The surface this nanobody covers on the large ribosomal subunit protein bL21 is mostly beta strand, with nonpolar side chains set among charged ones.

The target sequence is: MFAVIRTGGKQYRVSPDTVLKVEKLDAEAGATVTFTDVLAVGGESGTTIGAPLVAGATVTATVIAQDRLDTVIIFKKRRRQNSRRKNGHRQPVTVLRIAAINAA

The starting nanobody is: QVKLQESGGGLVQPGGSLRLSCASSVPIYDFVYMGWYRQAPGKQRELVAGINHDGIITYADSVKGRFTISRDDAKNTVFLQMNSLTTEDTAVYYCNAIELDDYEVDDYWGQGTQVTVSS

Predicted complex (target, then binder):
């Protein structure tokens, strides 16, 4: 089962247990967040496409961390050569783990 | 590449204690998050405890006051001290680590260690 959610002006295809980074959300680590901007929900029985949203569908996630990408890059450059980049834009991000997809 | 190895599981009587360890093949300072999840037969895997790189700790309500997560960066190891165990704590316990950069989020899991609380 998957969903497409929209947050921070971007779209993400997610399934339960997916870990993703999104534009910063105002929530504490450990908190549950609920996304109502669900553009599609799909599974083995087919896909529902929203117009633009799938009415009543939600996706819940747990906040793992609030972070900034450039800080993490400095600590990781030796192990992940293709990921060793200095970014001139410091973008605050929220790291989430998807808990559930609730189809309407 | 990244390997997580759990240890310390086993059989324990109700009210007893166990300490789980999760050893990482790479420095744990590089992870944005490490945590413990558990899965009982026929149930979904659930969060038990987690610690992020800022030192913020999260516990499931069912384990608060009984379980303690900690980390030892010099040993590349995260621990879960489990006290006052009940039969409801019986599960396979999995270590989790999350790595973050500009382009990727990587989600690593150990193989799990069985904890059985039984009289």

Residues are numbered sequentially along each chain, not by an antibody scheme. All structures and binding effects here come from computation rather than measurement.

The target offers nonpolar V19, L20, I64, L69 and V95, acidic D17 and D67, and basic K21 and R97. The binder's CDR3 lies across them with I98, L100 and V105, while its Y37, N96, D107 and W109 gather around target R97. Every swap below is in the binder, and each step starts from the best design so far.

As a result of I56Y+D101I+D102L+V105P, predicted affinity falls sharply. Binder residues 101 and 102 had made backbone hydrogen bonds to target K21, and V105 had rested on target V19, L20 and K21. Proline may distort that stretch, but the variant cannot be placed reliably on the target, so its new contacts are unknown.

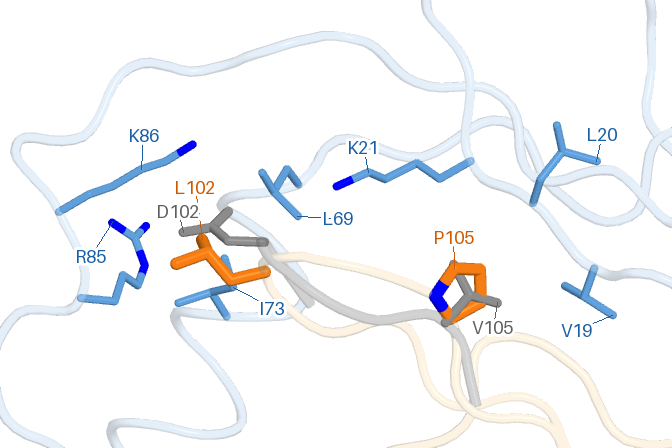
D102L and V105P near target V19, L20 and K21, with old side chains gray, new ones orange and target residues blue. Each close-up shows one of several predicted models, with close polar atoms joined by dashes; the discussion ignores those that don't recur across predictions.

Variant N52S+D102W+V105F brings a large predicted loss, with no dependable binding position. In CDR2, N52 had hydrogen-bonded to the backbone of target I64. Serine has less reach, and the two aromatics may crowd CDR3 near target K21.

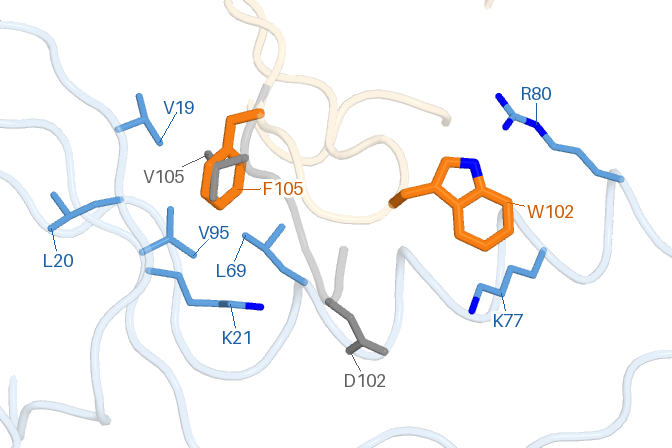
V105F and D102W with target V19, L20, K21 and V95.

D30K+M34L+N52T+D102N is predicted to make the binder more potent, and is carried forward. T52 trades the hydrogen bond to target I64 for contact with target A65. Neutral N102 keeps its backbone bond to target K21 and adds a hydrogen bond to target R90. K30 and L34 make no lasting contact, and Y37 stops leaning on target R97. The changes at 52 and 102 are plausible contributors, but neither is isolated.

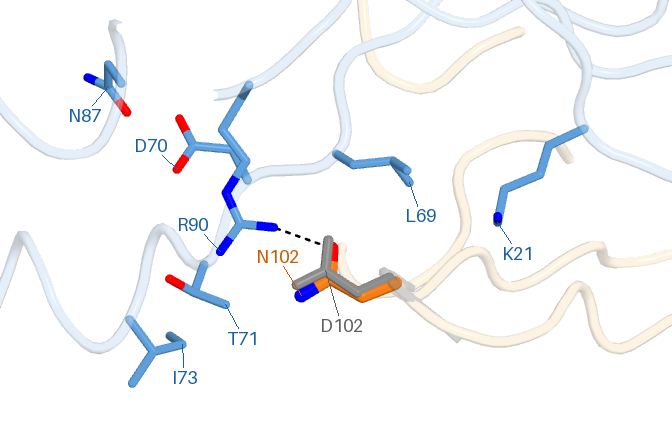
D102N with target K21, D70 and R90.

For Y33K+T58F+D101S+D107G, the computed call is much weaker binding, and no clear arrangement emerges. D107 had touched target V19 and formed a salt bridge with target R97. Glycine can do neither, making it a reasonable suspect among the four swaps.

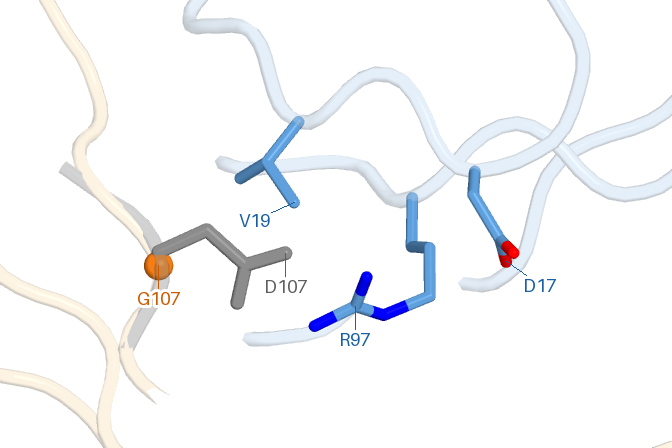
D107G, laid onto the earlier design's pose, with target D17, V19 and R97.

We'd expect T58H+I98W+V105L to bind far more weakly than the best design so far. I98 had sat against target V19 and I64, with V105 also on V19. Both replacements stay hydrophobic but grow, so shape may matter here, though the modelled complex is too uncertain to show a clash.

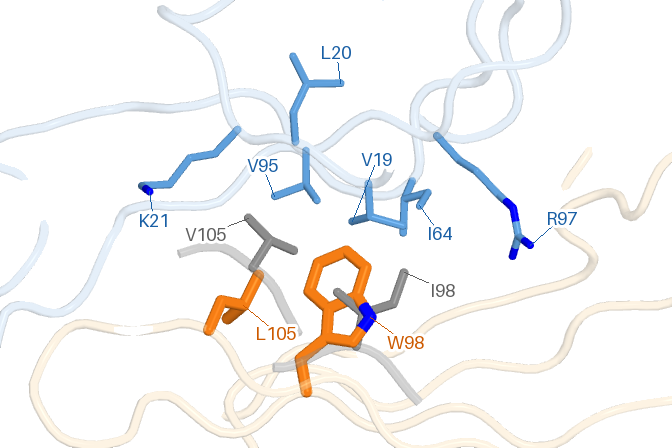
I98W and V105L with target V19, L20, K21 and I64.

With Y33E+H53I+D101F, predicted affinity drops steeply and the binder's placement becomes unclear. H53 had both touched and hydrogen-bonded to target D67, and isoleucine's side chain cannot supply that bond. Glutamate also puts a charge where Y33 met nonpolar target I64.

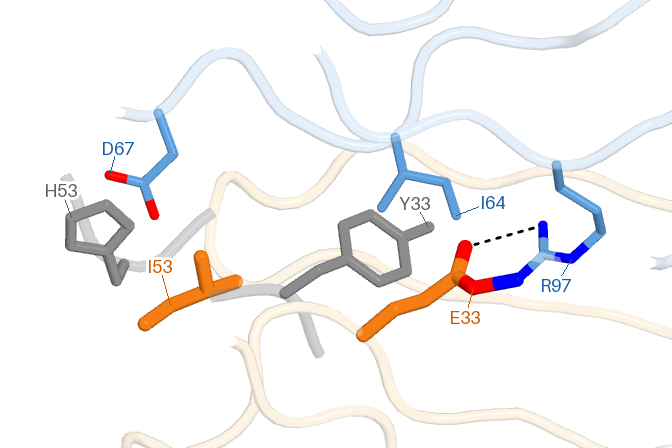
Y33E and H53I with target I64, D67 and R97.

T52D+T58S+N96D+V105Y leads to a large predicted loss, again without a trustworthy complex. Aspartate at 96 might seem a good partner for target R97, which N96 had hydrogen-bonded, but the binder's D107 already pairs with that arginine. Meanwhile D52 brings charge to the contact with target A65, and Y105 brings bulk.

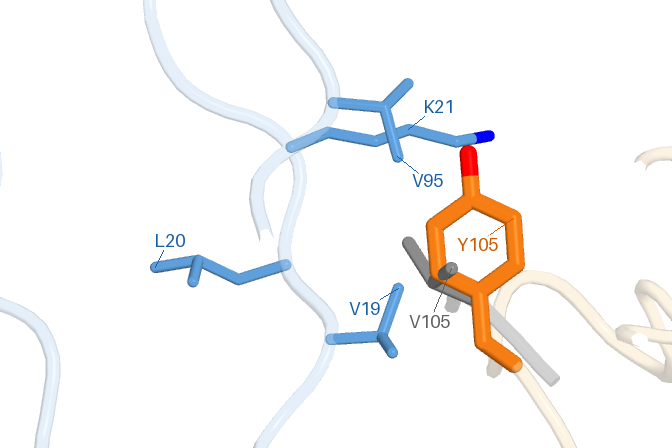
V105Y with target V19, L20, K21 and V95.

N96D+L100F is expected to leave the binder far less potent, with no settled position. L100 had nestled among target K21, D67, L69 and V95. A rigid ring may fit there poorly, although the altered partner for target R97 could equally be responsible.

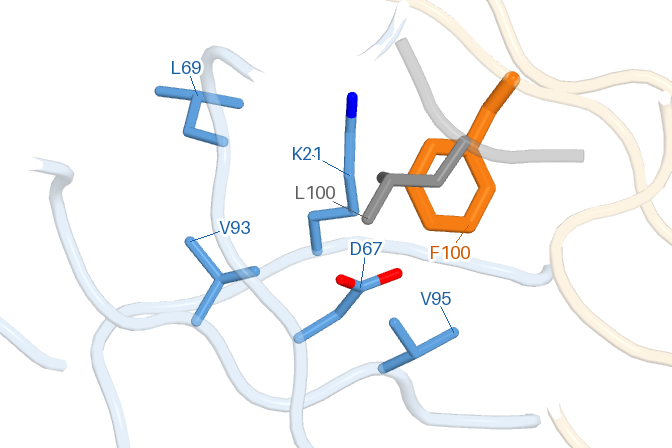
L100F with target K21, D67, L69 and V95.

The prediction for Y33L+N102D+V105A is greatly weakened binding. N102D restores the starting aspartate where asparagine had bonded to target R90, and the other swaps shrink side chains that covered target I64 and V19. Lost nonpolar contact is a possible cause, but there is no reliable structure to check.

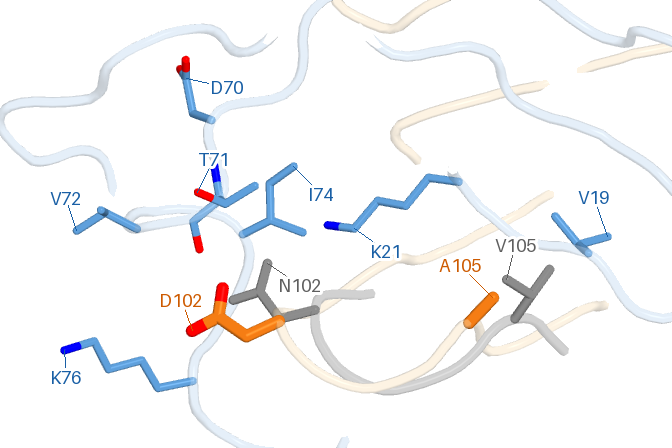
N102D and V105A with target V19, K21 and D70.

For N96Y+I98A+L100R+V105Y, we'd expect much weaker binding, and the model finds no convincing fit. All three of CDR3's hydrophobic contact residues change, along with a hydrogen-bond partner of target R97. Alanine covers less surface, and arginine brings charge to a site bordered by target L69 and V95.

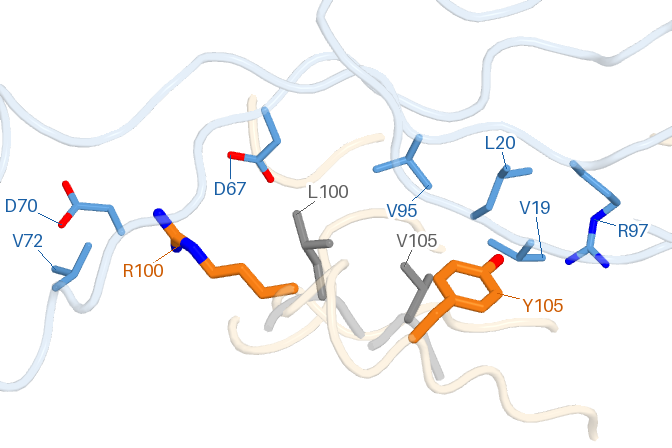
V105Y and L100R, laid onto the earlier design's pose, with target V19, L20, D67 and V95.

After V32Y+H53Y+L100R, predicted affinity is far lower and the docking is uncertain. All three original side chains had touched target D67. Arginine could in principle pair with that aspartate, but three larger residues may simply overfill the space around it.

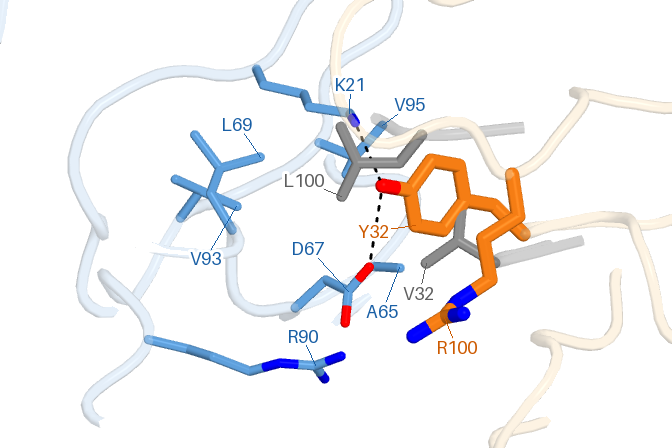
L100R and V32Y with target K21, D67, L69 and V95.

Variant V32Y+H53Y+N102S+D107N gives a large predicted loss, with its contacts unresolved. Keeping L100 is therefore not enough to rescue a design with both tyrosines. However, N107 also gives up the charge that paired with target R97, and S102 shortens the residue that reached target R90.

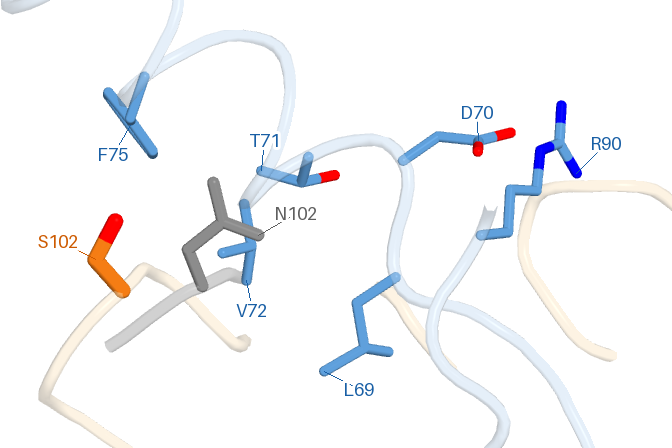
N102S with target L69, D70 and R90.

Y33W+T52S is predicted to make the binder much less potent. Here the contacts can be read: W33 still lies against target I64, while S52 only grazes target I64 and A65. Threonine's methyl group may help fill the space by A65, but so small a contact change does not fully explain the drop.

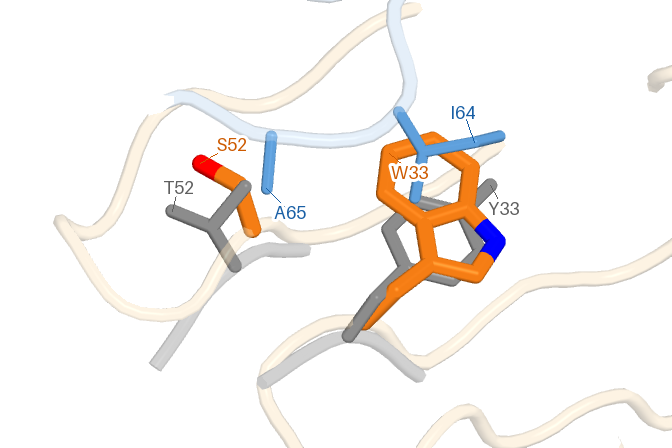
T52S and Y33W with target I64 and A65.

For D54K+E104R, the computed call is improved binding, and both swaps are kept. D54 had no steady contact, whereas K54 brushes target Q66 and D67. R104, like the glutamate before it, only skims target K21. Replacing an acid with a base near D67 may help, and the binder's R45 no longer sits close to like-charged target R97. No new salt bridge appears, so the explanation is tentative.

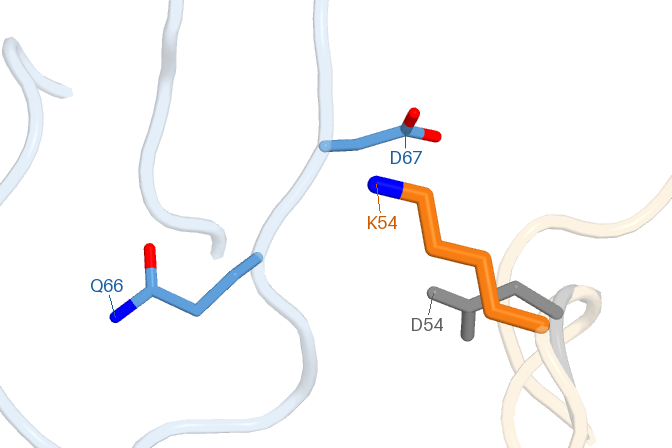
D54K with target Q66 and D67.

We'd expect N96Y+L100F to bind far more weakly than the best design so far, and its position is poorly defined. Phenylalanine at 100, where leucine met target L69 and V95, has now fared badly with two different swaps at 96. Both also remove the asparagine bonded to target R97, so the causes remain entangled.

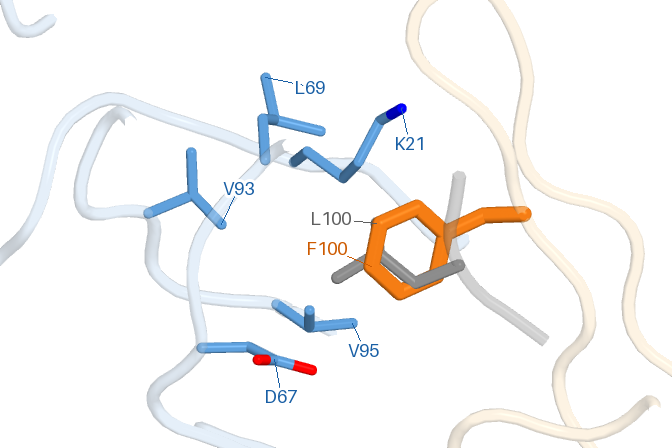
L100F with target K21, D67, L69 and V95.

As a result of Y33R+I57L+D101T, predicted affinity rises, and these swaps are retained. R33 keeps the contact with target I64, presumably through its aliphatic stem. L57 makes no steady contact, and T101 still only grazes target K21 and L69. Yet I98 loses target V19, and like charges approach: R33 and R45 near target R97, and D107 near target D17. The contacts do not explain this gain.

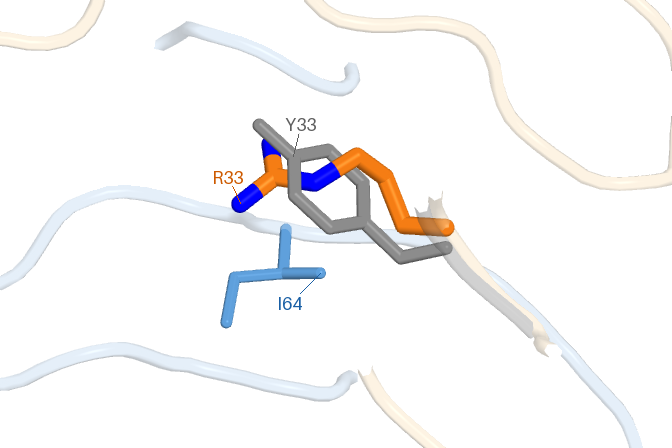
Y33R with target I64.

The best design overall carries D30K+Y33R+M34L+N52T+D54K+I57L+D101T+D102N+E104R. It is predicted to bind far better than the start, with a confidently modelled interface in which N102 now hydrogen-bonds to the backbone of target D70.

Its sequence is: QVKLQESGGGLVQPGGSLRLSCASSVPIYKFVRLGWYRQAPGKQRELVAGITHKGILTYADSVKGRFTISRDDAKNTVFLQMNSLTTEDTAVYYCNAIELTNYRVDDYWGQGTQVTVSS

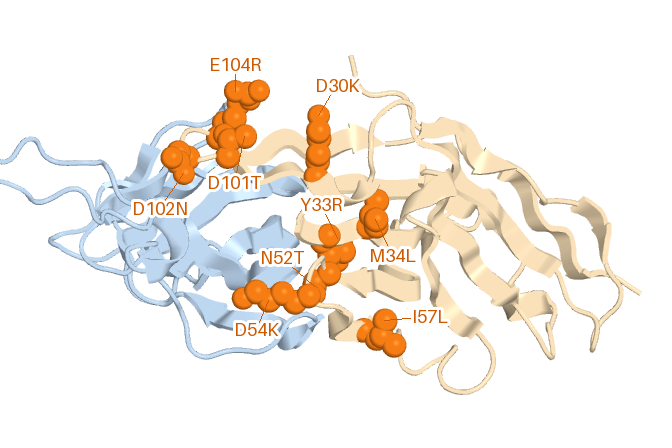
The whole final complex, with the target pale blue, the binder pale orange and side chains that differ from the start as orange spheres.

On this target, the predictions favor preserving a core of medium-sized aliphatic side chains: binder I98 on target I64, L100 by target L69 and V95, and V105 on target V19, L20 and K21. They also favor keeping binder Y37, N96, D107 and W109 around target R97, the salt bridge from R45 to target D17, and V32 and H53 against target D67.

The predicted gains come with changes around that core, including threonine at binder positions 52 and 101, asparagine at 102, and basic residues at 54 and 104. Arginine at 33 belongs to the best design, but lysine, glutamate, leucine and tryptophan there all appear in much weaker predicted binders, so no simple size or charge rule holds.

The predictions argue against aromatics at 98, 100 or 105, shrinking 98 or 105, arginine at 100, and replacing H53, N96 or D107. Since no swap is tested alone, these preferences rest on combinations rather than on any single residue.